Researcher: The surface our binder covers on its target, a CoA-binding domain-containing protein, is a patch of loops and helices with hydrophobic side chains and several charges.

Target: MASTEATLRSFFQASKYAVVGASTNTEKFGYKVFKWYVNHGLPATPINPSAPAINVDGKDYPTAASLSALQEAEGTAVSIITAPPVTKKTLEEAKDLGIQAVFLQPGTFDDDVLANARENFATVLAGKGGAGSEGWCVLVDGERGLRAAGKL

Starting 77-residue minibinder: SEEDDEDHRRLIRLIRENGFDHLIDEGERLFAPFREARRREREKGKLSEEDHDIVFEYRNFVSYVHILVRQKREAQQ

Co-folded model of the target and the binder:
Amino acid sequence: MASTEATLRSFFQASKYAVVGASTNTEKFGYKVFKWYVNHGLPATPINPSAPAINVDGKDYPTAASLSALQEAEGTAVSIITAPPVTKKTLEEAKDLGIQAVFLQPGTFDDDVLANARENFATVLAGKGGAGSEGWCVLVDGERGLRAAGKL
Amino acid sequence: SEEDDEDHRRLIRLIRENGFDHLIDEGERLFAPFREARRREREKGKLSEEDHDIVFEYRNFVSYVHILVRQKREAQQ
């Protein structure tokens, strides 16, 4: 079994990221999570099916409508901040695209979604091991992951 | 439910005890819809798709508070 540090390293060693559930609404965690990637200089594509861009601190970041719209999806580490029904569909799409690494925020999965993720992806950050209520959160655990990957 | 209310009161106490009082208003704003979504879930036996986003936002807020508390405790070692 991979250690917590090895799992964090595997996710945060990626050369590019996608944030599924990225939001234009600054009060939502989908915005806060995307901003976290921006503030840490990580190349992240915000995934949003309706908004063409997300503004962070005065700069517009173009969205992709779905993971299928990414040019090189297979090497992308995917951060997911969506309700469980959307997460389930996203994981199916990610698997079909050959994506290997997913990070599921608290509240994005039920037991069935989590089991599916662990069955189908080499790197899963979800569930126990994070700081919160039995979950991983990039806003807190992300810097630990960057350090594990040698990026801090 | 009474359990949900007790958990939320505990969360608010945790916020105050650790000096994150600026988060109380957000916590109350998120809890009210969460409480109603949980009531609907108990009545209907399942959580509606509309209520998934409501529950999701509150649970992320709870995790965020616990995360801030852990960081503060580690900084005080």

Modeller: All structures and binding outcomes here are computed, not measured. The binder's third helix supplies most contacts, running from target Pro85 past Phe29 to Val140. Its second helix forms salt bridges with target Glu27 and Lys32.

Researcher: On helix three, binder Arg70 touches target Ala131 and pairs with Asp141, while binder Gln71 meets target Val140. What does R70M+Q71E do?

Modeller: It is predicted to weaken binding, and no reliable pose emerges. Trading positive charge for negative near target Asp141 may be responsible, though neither mutation is isolated.

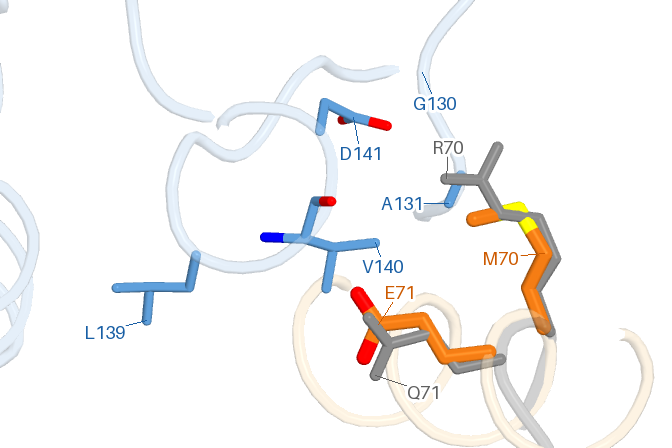
R70M+Q71E on the earlier pose near target Val140 and Asp141, with old side chains gray, new ones orange and target residues blue. Only one of the repeated predictions is pictured each time, with dashes for its possible hydrogen bonds; the description keeps to bonds found in a majority of the models.

Researcher: And D53A, where binder Asp53 grazes target Ala83?

Modeller: Predicted affinity is much higher, making this the baseline. Alanine also just grazes Ala83, but the binder shifts, gaining packing on target Pro85, Lys32 and Phe29 while losing helix two's salt bridges. A small, uncharged side chain may sit more easily here.

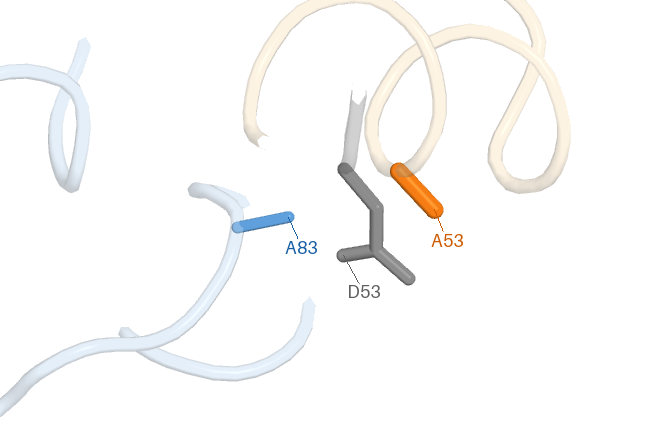
D53A beside target Ala83.

Researcher: Binder Phe56 rests against target Ile81, Thr82, Ala83, Gly107 and Thr108. What about F56A?

Modeller: That is predicted to be severely damaging, with no dependable pose. A methyl group probably cannot fill the space between those loops.

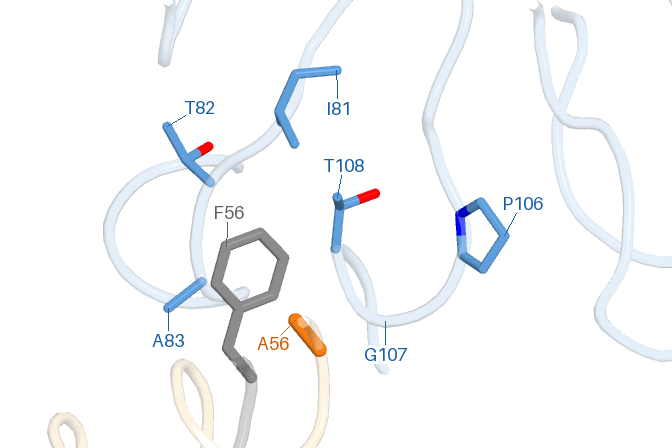
F56A near target Ile81 and Gly107.

Researcher: Binder Ala53 lightly touches target Ala83. How does A53L fare?

Modeller: Predicted affinity is far lower. Leucine adds no packing, and binder Arg70 loses target Ala131. Since alanine beats both aspartate and leucine, small size seems to matter.

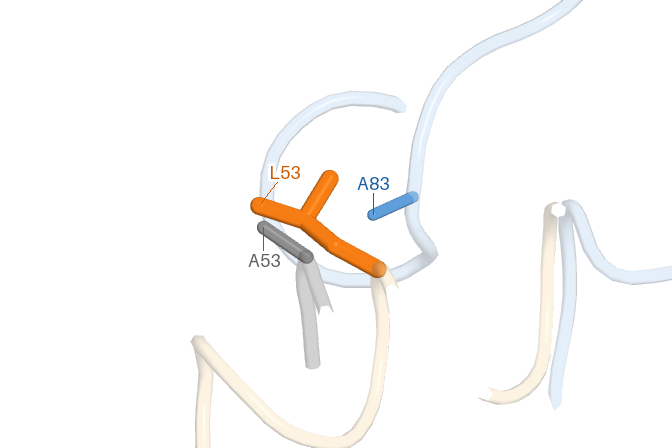
A53L beside target Ala83.

Researcher: What about F56Y, at the ring between the target's Ile81 and Gly107 loops?

Modeller: It is predicted to destabilize the complex greatly, leaving the binder's placement uncertain. The site may lack room or a partner for the hydroxyl.

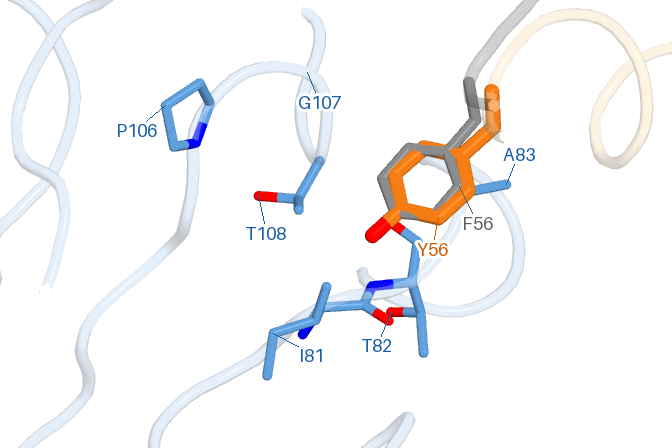
F56Y near target Thr82 and Thr108.

Researcher: And F56L, between those same loops?

Modeller: Binding is predicted to weaken. Leucine keeps target Ile81, Thr82 and Gly107 in a shifted pose but misses Ala83 and Thr108, suggesting it only partly replaces the flat ring.

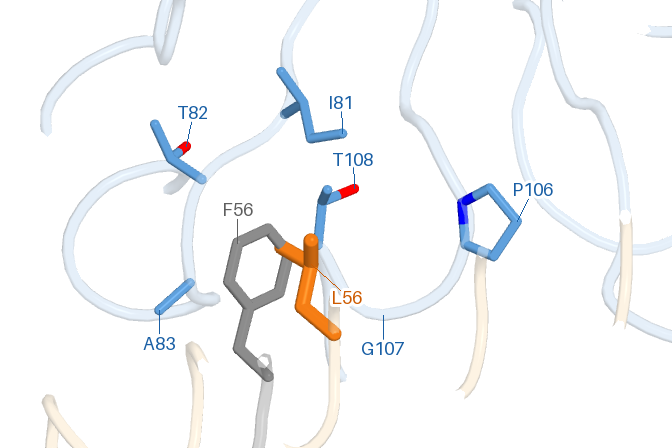
F56L near target Ile81, Thr82 and Gly107.

Researcher: Binder Glu57 lies against target Lys28 and forms a salt bridge with it. What follows from E57T?

Modeller: A large drop in predicted affinity. Threonine makes no lasting target contact, probably because it is short and uncharged.

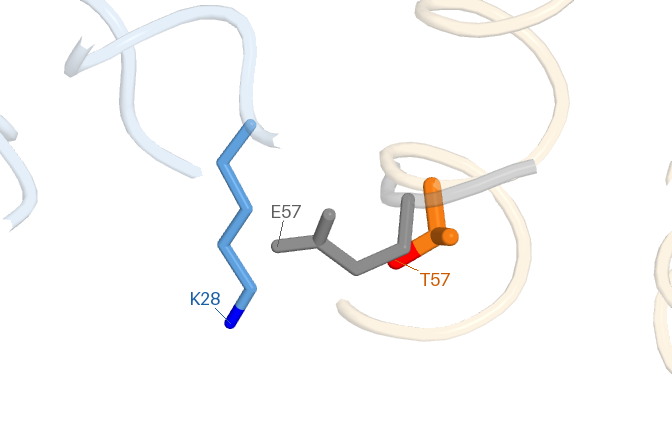
E57T beside target Lys28.

Researcher: Binder Ile67 contacts target Phe29, Leu139 and Val140. How about I67M?

Modeller: This variant is predicted to be very damaging. Methionine retains only Val140, and the binder moves, losing target Pro85. The longer chain may fit poorly here.

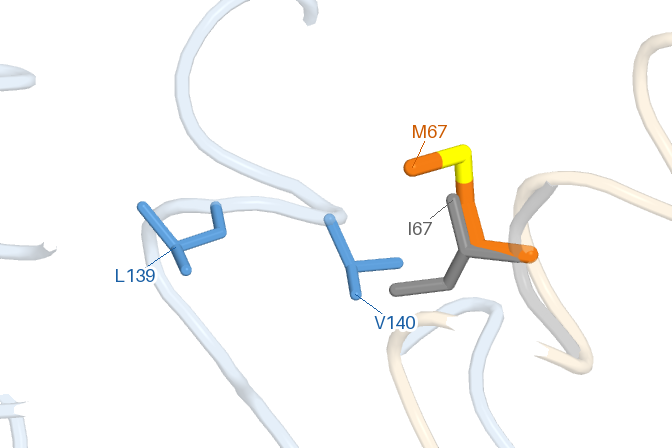
I67M near target Leu139 and Val140, with the old binder laid onto the new pose.

Researcher: Binder Glu49 leans on target Pro85. What does E49V do?

Modeller: It is predicted to weaken binding sharply, with no trustworthy pose. Valine may lack reach or suit the helix poorly, but that contact hardly explains so large a loss.

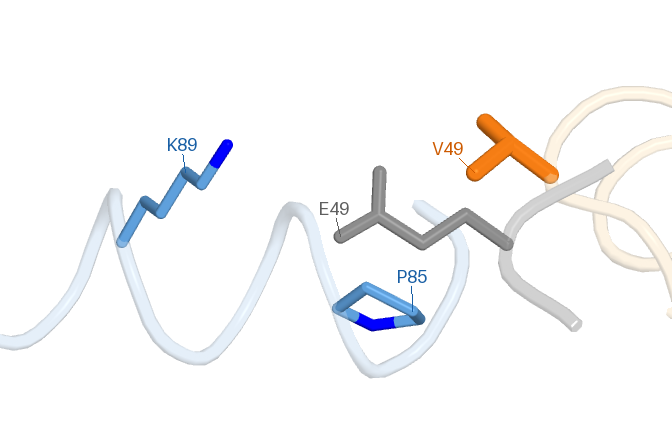
E49V near target Pro85 and Lys89.

Researcher: And E57M, replacing the glutamate paired with target Lys28?

Modeller: Predicted affinity is lower. Methionine still lies along Lys28 but cannot form the salt bridge. Given threonine's larger loss, both reach and charge seem useful.

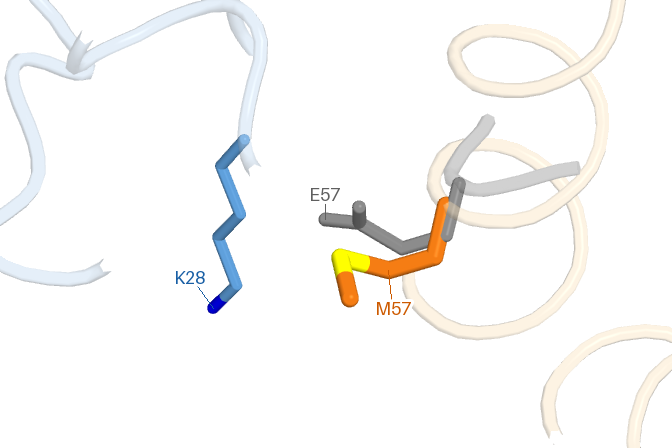
E57M beside target Lys28.

Researcher: Binder Glu6, on helix one, has no persistent target contact, while binder Ser63 touches target Glu134. What about E6R+S63G?

Modeller: The pair is predicted to stabilize the complex and joins D53A in the baseline. Binder Arg6 stays unengaged, and Gly63 brushes target Pro106 and Gly132. The pose shifts, restoring helix two's salt bridges while giving up some packing. Glycine may allow a closer approach, but neither mutation can be credited alone.

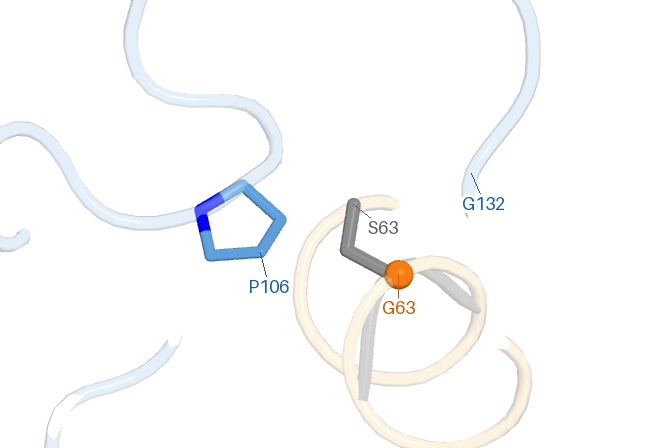
S63G near target Pro106 and Gly132, with the old binder laid onto the new pose.

Researcher: Binder Glu57 now touches target Lys28 and hydrogen-bonds to Phe29's backbone. Binder Ile67 meets target Gly135, Trp136, Cys137 and Val140. How does E57V+I67Y fare?

Modeller: It is predicted to be highly damaging, and the pose is unresolved. Valine cannot make that side-chain hydrogen bond and tyrosine may crowd the loop, so either could contribute.

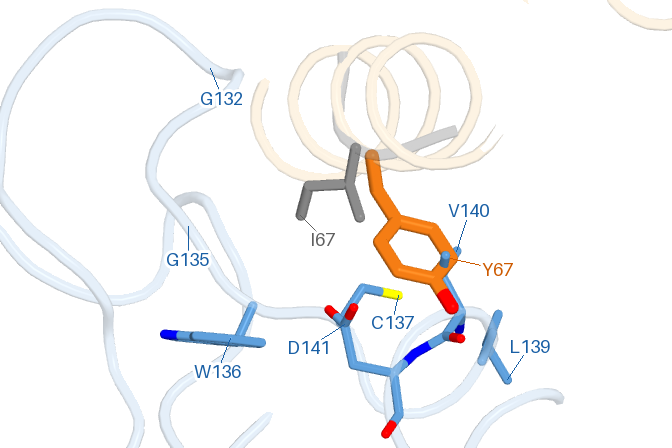
I67Y on the earlier pose near target Trp136, Cys137 and Val140.

Researcher: What of I67F+R70M, changing that isoleucine and binder Arg70, which now skims target Ser133 and Glu134?

Modeller: Predicted affinity falls steeply. Phenylalanine touches only target Val140, and methionine finds no steady partner. The binder shifts, and its Tyr64 and Leu68 lose Val140, possibly displaced by the bulky ring.

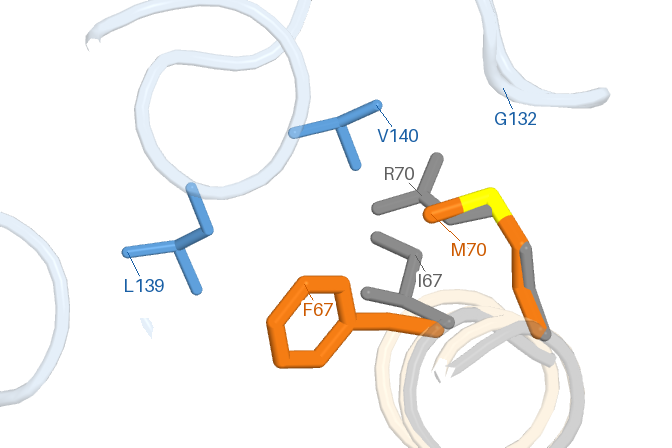
I67F+R70M near target Gly132 and Val140, with the old binder laid onto the new pose.

Researcher: Binder Gln71 touches target Val140 and hydrogen-bonds to its backbone. And I67V+Q71M, which also trims the isoleucine against the target's Trp136 loop?

Modeller: Binding is predicted to be much weaker. Valine keeps target Cys137 and Val140, while methionine touches Val140 without the hydrogen bond. That missing bond may matter, though valine's share is unknown.

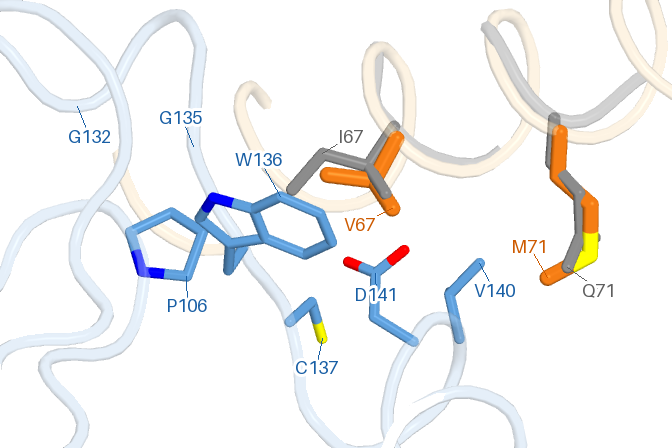
I67V+Q71M near target Cys137 and Val140.

Researcher: F56Y+I67Q alters the ring by target Ile81 and the isoleucine by target Cys137. What happens?

Modeller: It is predicted to destabilize the complex substantially. In a shifted pose, tyrosine loses target Thr108 and glutamine meets target Leu139 and Val140. Tyrosine was unfavorable alone on an earlier baseline, so glutamine's role is unclear.

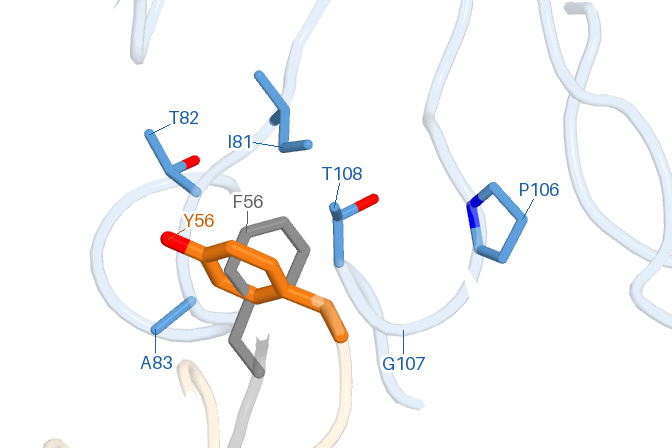
F56Y near target Ile81 and Thr108.

Researcher: And I67A, where isoleucine contacts target Gly135 through Cys137, plus Val140?

Modeller: That is predicted to be advantageous and enters the baseline. Alanine touches only Val140, but binder Val62 gains target Ser133 and binder Tyr64 gains target Cys137. A small, helix-favoring residue may let its neighbors settle against the loop.

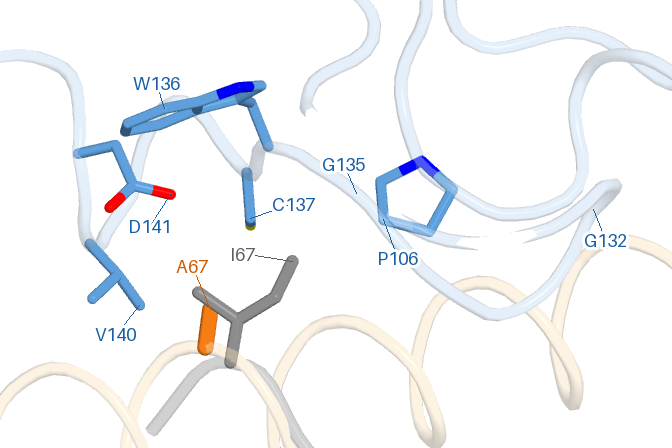
I67A near target Cys137 and Val140.

Researcher: Binder Asn60 touches target Phe29 and Pro106 and hydrogen-bonds to Gln105. What does N60F do?

Modeller: It is predicted to be tolerated, with essentially no change, so the baseline keeps asparagine. The ring adds target Val33, Ile81, Cys137 and Leu139. Losing the hydrogen bond and some neighboring contacts may offset that packing.

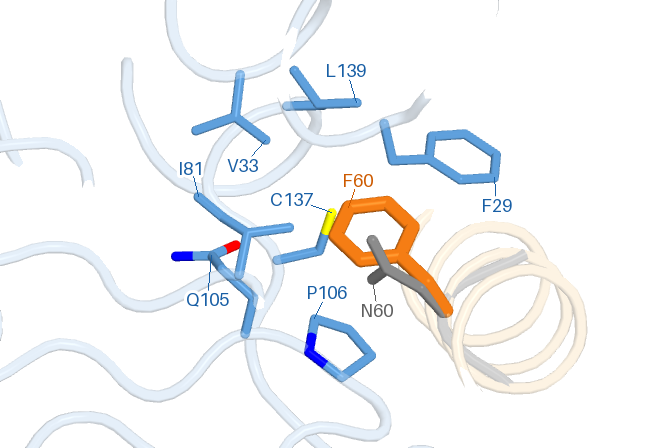
N60F among target Phe29, Ile81, Gln105 and Leu139.

Researcher: Binder Glu26 pairs with target Lys32, and binder Glu57 engages target Lys28 and Phe29's backbone. How about E26V+E57M?

Modeller: Predicted affinity is far lower, with no credible pose. Removing both acids probably spoils the match to these lysines, although E26V's own effect is not isolated.

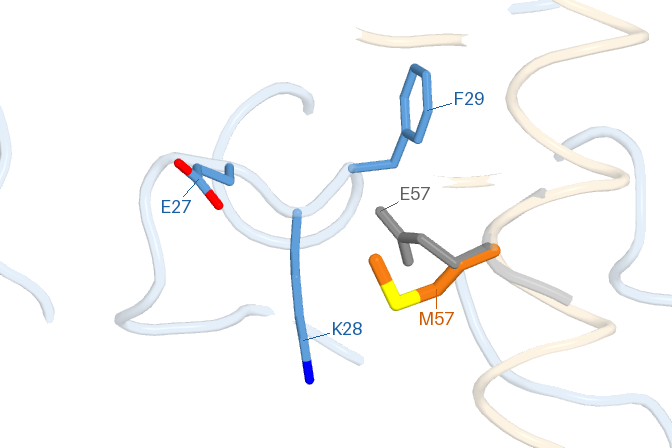
E57M on the earlier pose near target Glu27, Lys28 and Phe29.

Researcher: Which design ranks best overall?

Modeller: The one carrying E6R+D53A+S63G+I67A. It is predicted to bind far more strongly than the start, with a confidently modelled interface.

Its sequence: SEEDDRDHRRLIRLIRENGFDHLIDEGERLFAPFREARRREREKGKLSEEDHAIVFEYRNFVGYVHALVRQKREAQQ

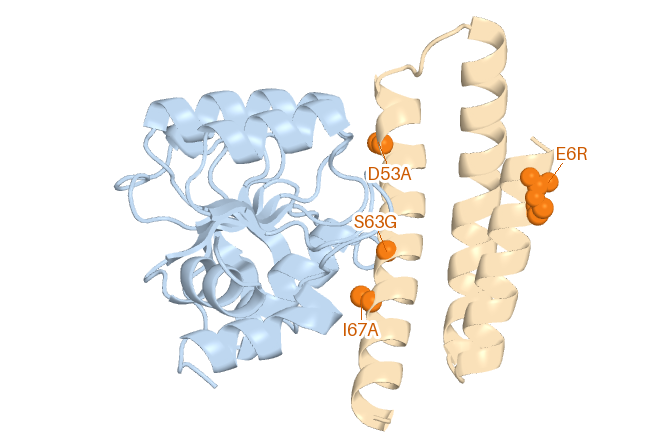
The final complex, with the target pale blue, the binder pale orange and side chains that differ from the start as orange spheres.

Researcher: What does this target want from a binder?

Modeller: The predictions favor a helix that places Phe56 between the target's Ile81 and Gly107 loops, with small residues at binder positions 53 and 67, where alanine does best among those tried. Binder Gly63 may help too, though it appears only with Arg6. Position 60 accepts asparagine or phenylalanine. In the best model, binder Phe61, Tyr64 and Leu68 cover the hydrophobic surface around target Phe29 and Val140, but no variant tests them.

Around that core, the predictions favor keeping binder Glu57 by target Lys28, and keeping binder Glu49. Evidence from paired mutations, which is less certain, supports binder Glu26, Arg70 and Gln71 facing target Lys32, Asp141 and the Val140 backbone, respectively. The predictions disfavor shrinking or hydroxylating Phe56, adding bulk at 53 or 67, and trading those polar partners for hydrophobic side chains.